# Editing a minibinder against RsfS

A phenylalanine on a surface loop offers its aromatic ring to anything that approaches this site on RsfS, the ribosomal silencing factor from Chloroflexota. Nearby lie strands bearing greasy and charged side chains, and a helical stretch with neighbouring tyrosines. The binder is a two-helix protein of 64 residues. All structures and binding effects here are computed predictions, not measurements.

Target sequence, possibly one domain of the protein: MILQPPEIARLVTEIASDKQAIDVVVLDVHASCSFADYFVVCSGDSERQLNAIWDSILDALKEQGVLPLHKEGPAGSGWLLADFGAVVVHIFAPAEREYYQLEQLWKDAVPVLRIQ

Starting binder: MSRIEQIKQEIEEFEEEIEATEEELKREEEAGNEEAAEELAGILVKLKKFLRLAKTTLRALEAQ

Computed backbone of the complex, before any changes:
């Protein structure tokens, strides 16, 4: 079973939304980023919720045979990252999302999906 | 230019920007400019994460 990058991004979005993640956005970054095609960006209100979103995404993708190449944390930093190669998942606390502004860094990035 | 060559070039650019930013951070810290230093530290966190992502993708591509 092989999920393609858009299917991975969509599944991540669904899982994050099911876990009550805030402002879930899929950004198409292929035009300006050499190492990924999509970023999925979302937020959670507490360290516990950040971990819950992250763990649910990792578990669901593992069930589909998709494992991360790389992960970065901890939730206490306010920025969890799971690198699935063509799809990179960013889970932020609200302050850190505003501070790092990844959505504005790639001005050529195209939001292709947003769930409030 | 191949994807591997593009990623290698991007890695080099990240490394150069990180070095320049670290030097600027050091100057702002020595000058006591706490707000500027904090902003530069955040830029460094971001650049270093992207560098690691690029290196991870390069490693994966070179392994196949």
């Amino acid at each position: 079973m092989i999920l393609q990058p858009p299917e991975i991004a969509r599944l991540v979005t669904e899982i994050a939304s099911d876990k009550q993640a805030i402002d879930v956005v899929v950004l198409d970054v292929h035009a300006s980023c050499s190492f990924a095609d999509y970023f999925v960006v979302c937020s959670g209100d507490s360290e516990r919720q950040l971990n819950a979103i992250w763990d649910s995404i990792l578990d669901a993708l593992k069930e589909q045979g998709v494992l991360p190449l790389h992960k970065e944390g901890p939730a206490g930093s306010g920025w969890l990252l799971a690198d699935f190669g063509a799809v990179v998942v960013h889970i932020f606390a609200p302050a850190e999302r505003e501070y790092y502004q990844l959505e504005q860094l790639w001005k050529d990035a195209v939001p292709v999906l947003r769930i409030q | 230019m191949s994807r591997i060559e593009q990623i290698k070039q991007e890695i080099e650019e990240f490394e150069e920007e990180i070095e320049a930013t670290e030097e600027e951070l050091k100057r702002e810290e020595e000058a006591g400019n706490e707000e500027a230093a904090e902003e530069l530290a955040g830029i460094l966190v971001k650049l270093k994460k992207f560098l690691r992502l690029a290196k991870t993708t390069l490693r994966a591509l070179e392994a196949q």

The loop phenylalanine is the target's Phe35. Every edit is made in the binder, and each trial is built on and compared with the best design so far.

## Trial 1: F50L and L53G

In the binder's second helix, Phe50 rests against the target's Phe35, Phe39, Leu102, Leu105 and Trp106, while Leu53 meets its Phe35, Leu81, Asp83 and Val88. What happens when both shrink?

The predicted effect is strongly negative. Leu50 no longer reaches Phe39 or Leu102, and Gly53 only grazes the target. Lost hydrophobic burial is the likely cause, perhaps compounded by glycine loosening the helix, though the two edits cannot be separated.

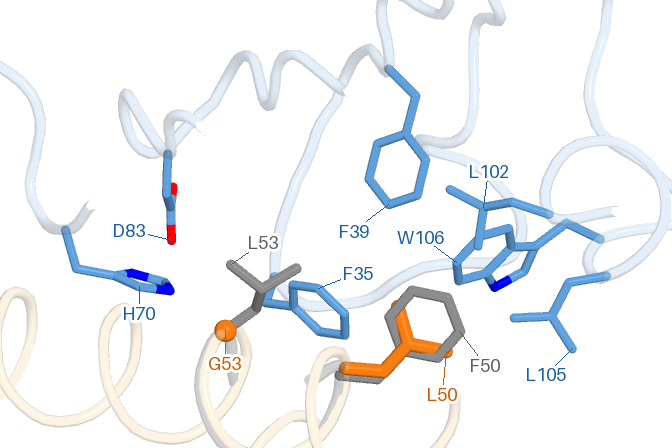
F50L and L53G near the target's Phe35, Phe39 and Trp106, with old side chains gray, new ones orange and target residues blue. Here and below, any dashes link polar atoms that lie close in one sampled model; the description keeps to bonds found in a majority of the models.

## Trial 2: G42P and L53Y

Gly42, earlier in that helix, brushes the target's Tyr99 and Tyr100, and Leu53 lies between its Phe35 and strands. How do proline and tyrosine fare there?

The pair is predicted to be severely damaging. The binder cannot be placed reliably, so there are no new contacts to interpret. Proline may distort the helix, tyrosine may be too large for leucine's space, or both.

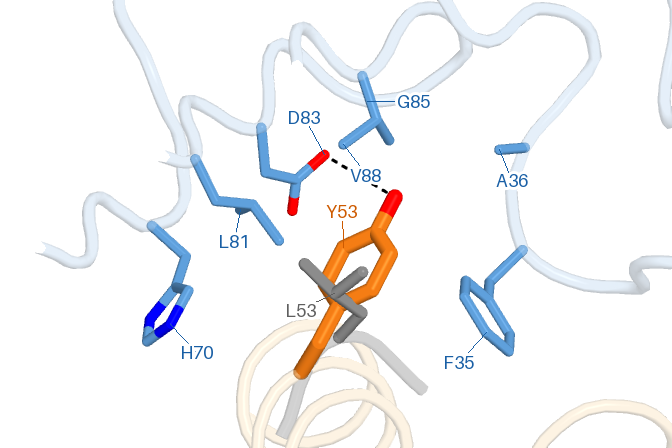
L53Y beside the target's Phe35, Leu81, Asp83 and Val88.

## Trial 3: I7L

Ile7, in the first helix, touches the target's Ser34. Does its isomer behave differently?

The edit is predicted to be tolerated, with no real gain, and Ile7 stays. Leucine touches both Ser34 and Phe35, and its similar size and greasiness probably let it do much the same job.

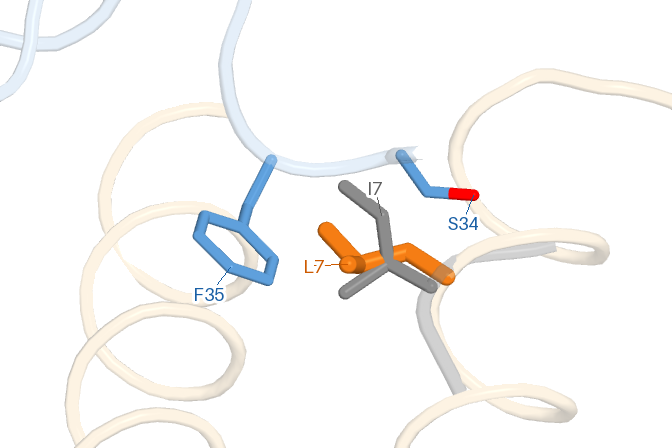
I7L next to the target's Ser34 and Phe35.

## Trial 4: T57R

Late in the second helix, Thr57 leans on the target's Phe35 and hydrogen-bonds to its backbone. What does a long, positively charged side chain do here?

Predicted affinity is higher, and T57R is carried forward. Arginine keeps both interactions with Phe35 and also reaches the target's Gly85, touching it and bonding to its backbone. Its length and hydrogen-bond donors probably suit it to bridging these two loops. Elsewhere, the binder's Arg3 gains a salt bridge to the target's Asp37, and Ile7 now meets Phe35.

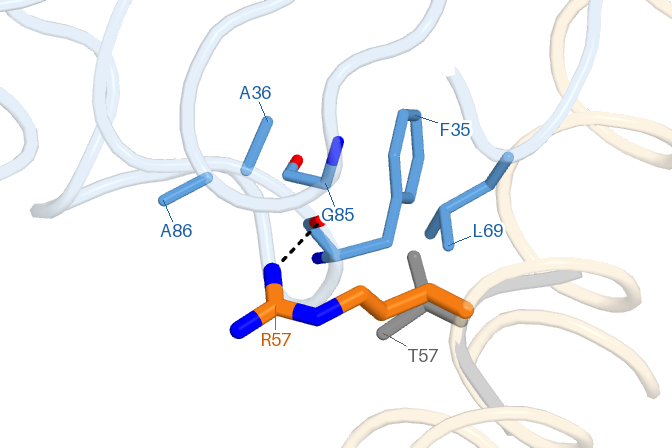
T57R among the target's Phe35, Ala36, Gly85 and Ala86.

## Trial 5: R57V and A60R

Arg57 links the target's Phe35 and Gly85, and Ala60, about a turn further on, touches its Leu69. Can the arginine move to position 60, with valine in its place?

Predicted affinity is much lower. Val57 still touches Phe35 but makes neither backbone bond, Arg60 merely contacts Leu69, and the binder's Arg3 loses its salt bridge. The missing bonds are a plausible cause, although A60R may contribute.

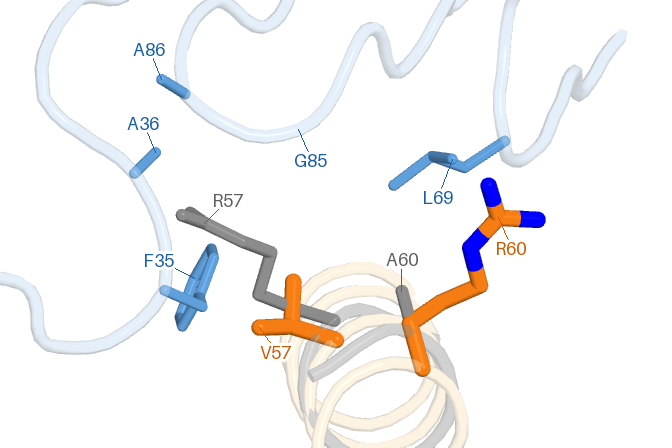
R57V and A60R with the target's Phe35, Leu69 and Gly85.

## Trial 6: A54I

Ala54, in the second helix, sits against the target's Phe35. What comes of offering that ring a larger hydrophobic partner?

This edit is predicted to be highly damaging. Ile54 still touches only Phe35, while the binder's Arg3 loses its links to the target's Ser34 and Asp37, and new contacts appear at the target's Tyr99. The branched side chain probably lacks room and nudges the binder out of position.

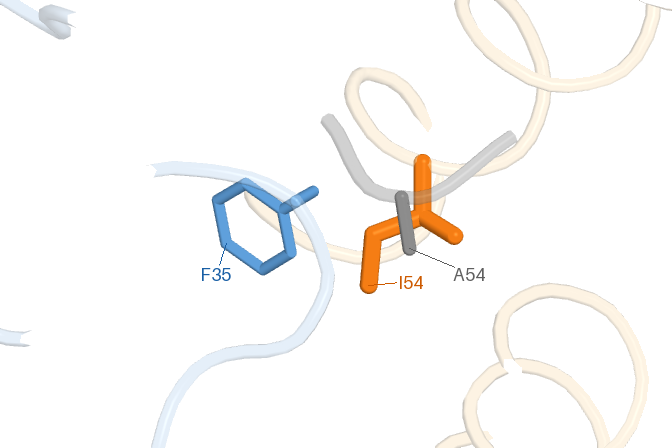
A54I facing the target's Phe35.

## Trial 7: R57M

Arg57 both touches and hydrogen-bonds to the target's Phe35 and Gly85. How does methionine, long but nonpolar, compare?

The predicted effect is negative. Met57 reaches both residues but bonds to neither, and the binder's first helix loses some contact with the target's loop. Length alone appears insufficient without polar groups at the tip.

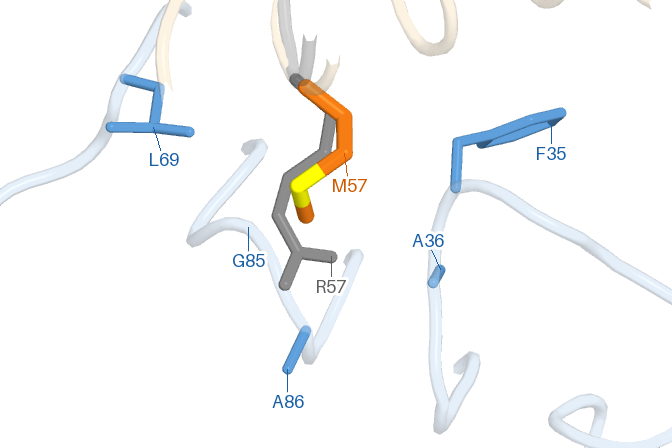
R57M near the target's Phe35 and Gly85.

## Trial 8: R57S

What if a small hydroxyl side chain replaces Arg57 and its bonds to the backbone of the target's Phe35 and Gly85?

Serine gives lower predicted affinity. It touches Phe35 without bonding to it and loses Gly85 altogether. Although it can donate a hydrogen bond, it is probably too short to span the loops.

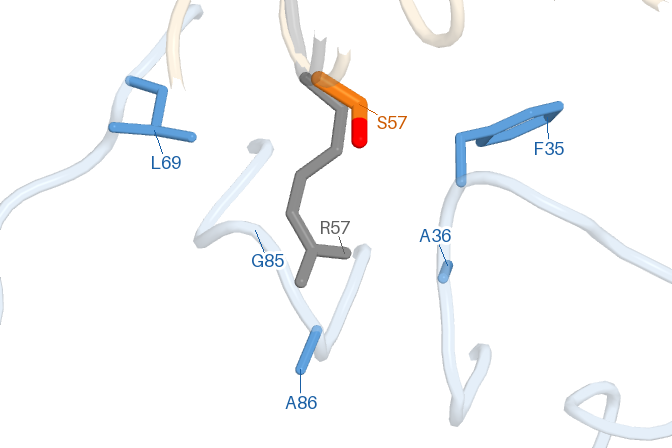
R57S alongside the target's Phe35, Ala36 and Gly85.

## Trial 9: K46A

Lys46, midway along the second helix, contacts the target's Trp79, Tyr100 and Leu102 and hydrogen-bonds to the Tyr100 backbone. What follows from trimming it to a methyl group?

K46A is predicted to be advantageous and joins T57R in the best design so far. Ala46 still touches Trp79 and Tyr100 but gives up Leu102 and the bond, so the contacts do not explain the gain. Possibly, confining a flexible, charged lysine among greasy residues costs more than its bond repays, and alanine also favors a helix.

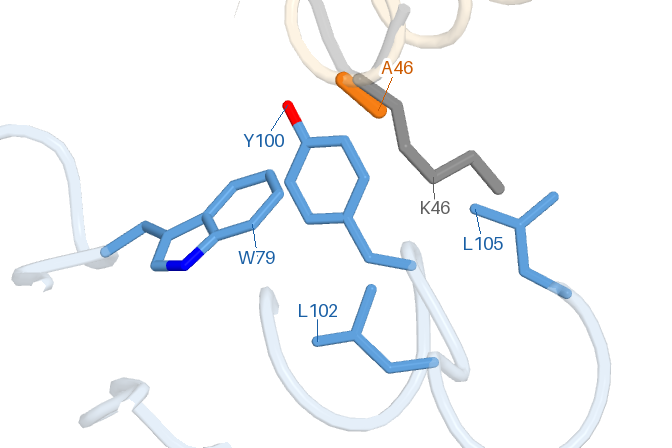
K46A amid the target's Trp79, Tyr100 and Leu102.

## Trial 10: R57P

Arg57 extends from its helix to the target's Phe35 and Gly85. How does the design respond to proline here?

The predicted effect is large and negative. Pro57 retains only a contact with Phe35, and the binder's Ile7 and Phe50 both lose that ring. Proline has no hydrogen-bond donor and tends to kink helices, so it probably disturbs the surrounding fit as well as removing the bridge.

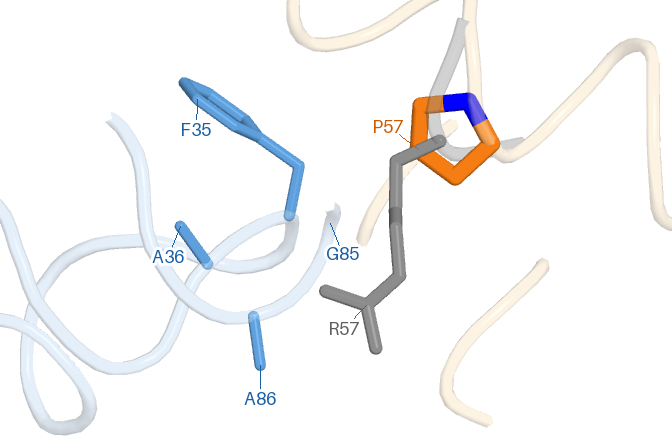
R57P by the target's Phe35 and Gly85.

## Trial 11: R52K

Arg52, in the second helix, forms a salt bridge with Glu72 on a target strand. Is lysine interchangeable with it?

Predicted affinity is essentially unchanged, and Arg52 is retained. Lys52 drops the salt bridge and lies against the target's His70, which the binder's Leu53 now touches too. Either the bridge is worth little or the new contacts offset its loss.

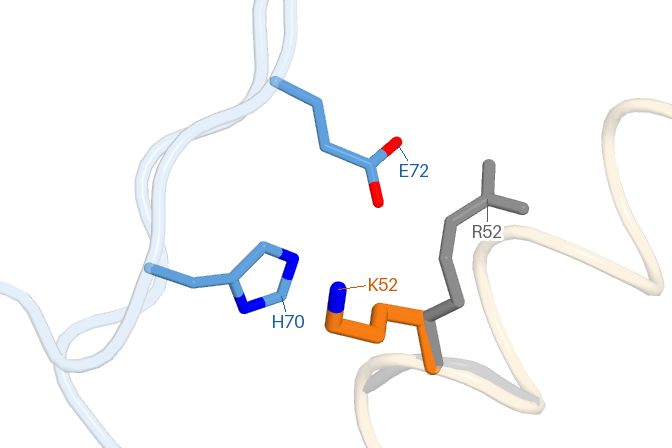
R52K with the target's His70 and Glu72.

## Trial 12: R52K and R57Q

Arg52 pairs with the target's Glu72, and Arg57 bonds to its Phe35 and Gly85. What results from combining lysine at 52 with glutamine at 57?

Together they are predicted to be damaging. Lys52 again meets the target's His70, while Gln57 touches Phe35 without making either backbone bond. Since R52K alone is neutral, R57Q is the likely cause. Glutamine has a donor, but seemingly not arginine's reach or geometry.

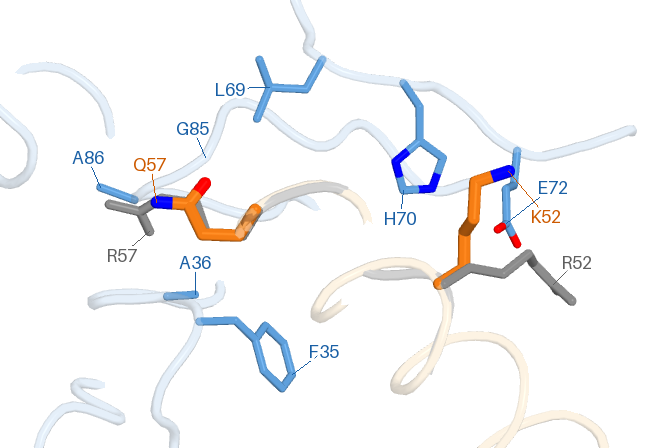
R57Q and R52K with the target's Phe35, His70, Glu72 and Gly85.

## Trial 13: E10R and R52E

Glu10, in the first helix, hydrogen-bonds to the side chain and backbone of the target's Ser34 and touches its Phe35. Arg52 pairs with the target's Glu72. What if both binder charges are reversed?

Predicted affinity comes out lower. Arg10 hardly contacts the loop, Glu52 trades the salt bridge for the target's His70, and the binder's Phe50 loses Phe35. The vanished Ser34 bonds may be responsible, but so may an acid placed near Glu72.

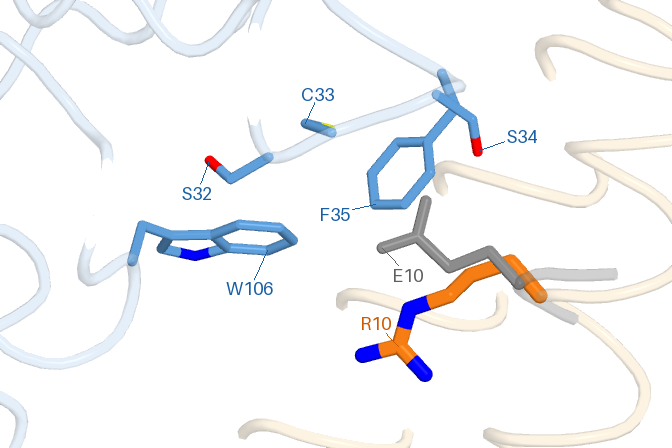
E10R beside the target's Ser32, Ser34 and Phe35.

## Trial 14: E38T

Glu38, early in the second helix, makes only glancing contact with the target's Tyr99. Does a shorter, uncharged residue matter?

E38T is predicted to be tolerated, and Glu38 remains. Threonine is just as marginal a neighbour of Tyr99, suggesting that this side chain contributes little at the rim of the interface.

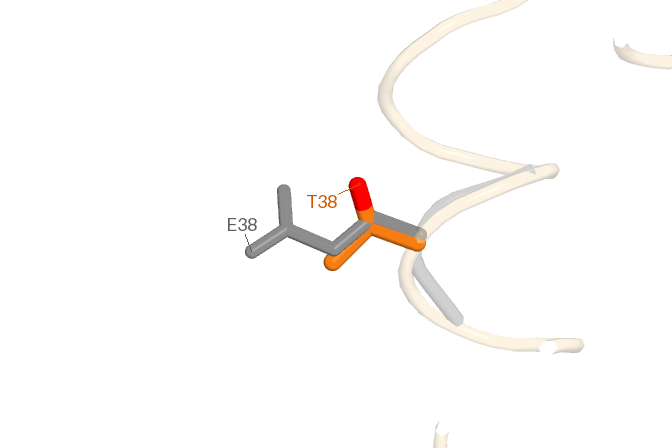
E38T, with no target residue near enough to be drawn.

## Trial 15: I7Y

Ile7 now rests against the target's Ser34 and Phe35. What does an aromatic ring do in its place?

A strongly negative effect is predicted. Tyr7 finds no stable contact with the target. The binder's Arg3 and Glu10 lose their bonds to the Ser34 backbone, and Arg3 parts from the target's Asp37. Since leucine fits here, tyrosine's bulk probably displaces the first helix from the loop.

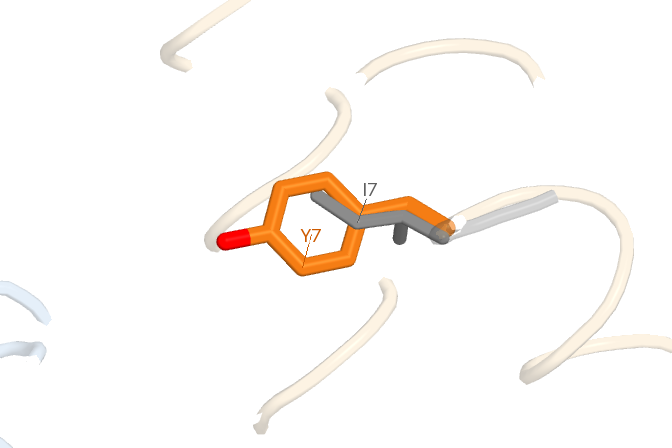
I7Y, with the old binder overlaid on the new pose and no target residue close enough to be drawn.

## Trial 16: K49A

Lys49, in the second helix, lies against the target's Trp79 and forms a salt bridge with its Glu72. How does alanine fare here?

The predicted effect is neutral, so Lys49 stays. Ala49 keeps the Trp79 contact without the bridge, while the backbone of the binder's Glu38 and Gly42 gains bonds to the target's Tyr99. As at position 52, pairing with Glu72 seems dispensable, perhaps because surface charges are already well served by water.

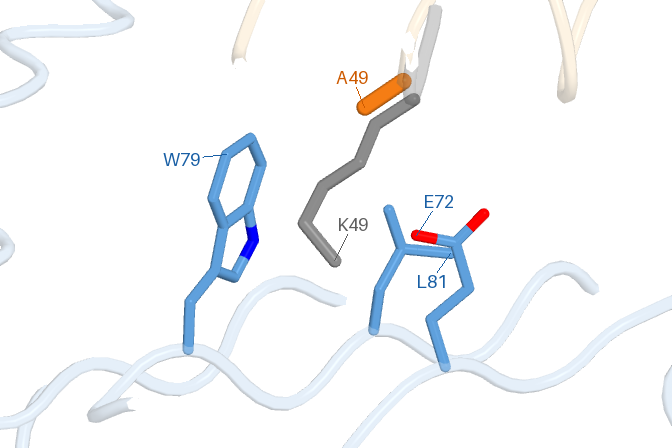
K49A near the target's Glu72, Trp79 and Leu81.

## Trial 17: E10Q and T56V

Glu10 bonds to the target's Ser34 and touches its Phe35, while Thr56, in the second helix, contacts its Leu69. What happens when each keeps its shape but becomes less polar?

The predicted effect is positive, and both edits are kept. Gln10 leaves Phe35 but preserves the Ser34 bonds and adds one to the backbone of the target's Ser32, plausibly because an amide can donate as well as accept. Val56 touches the target's His70 as well as Leu69, and its methyl may suit that surface better than a hydroxyl. Neither edit is tested alone, so the gain belongs to the pair. Backbone bonds to the target's Tyr99 also appear, but they occur in poorer designs too.

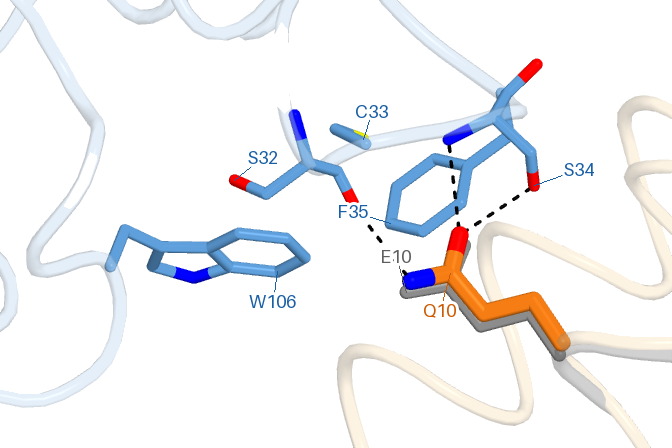
E10Q along the target's Ser32, Cys33, Ser34 and Phe35.

## The resulting design

The best design overall carries E10Q, K46A, T56V and T57R. Its predicted affinity is far higher than that of the starting binder, and its interface is modelled with confidence.

Final binder: MSRIEQIKQQIEEFEEEIEATEEELKREEEAGNEEAAEELAGILVALKKFLRLAKVRLRALEAQ

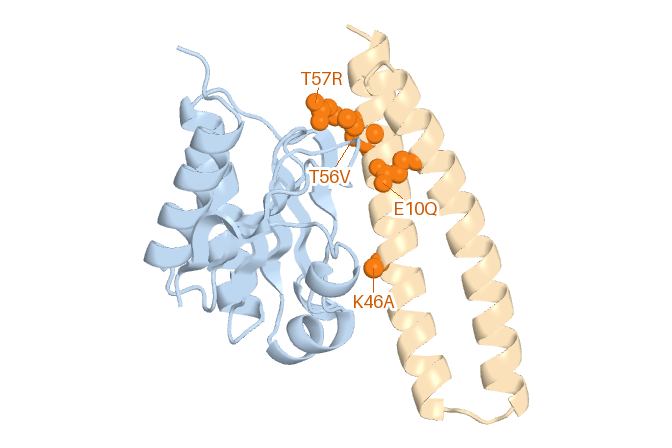
The whole final complex, with the target pale blue, the binder pale orange and side chains that differ from the start as orange spheres.

## What this target wants from a binder

The predictions favor a hydrophobic cluster around the target's Phe35. The binder's Phe50 and Leu53 supply much of it, although they are only edited alongside another change, and its untested Phe14 also meets the ring. Position 54 does best small, and position 7 accepts isoleucine or leucine.

Around that cluster, the predictions favor hydrogen bonds to the target's loop backbone. Arginine at binder position 57 spans Phe35 and Gly85 and surpasses every alternative tried. Glutamine at 10, bonding to Ser32 and Ser34, is favored in combination with valine at 56. Alanine is preferred to lysine at 46, beside the target's Trp79. The side chain at 38 appears to matter little, and either salt bridge to the target's Glu72 can be given up singly.

The predictions argue against extra bulk at binder positions 7 and 54, proline in the second helix, shrinking 50 and 53 together, and reversing the charges at 10 and 52 together.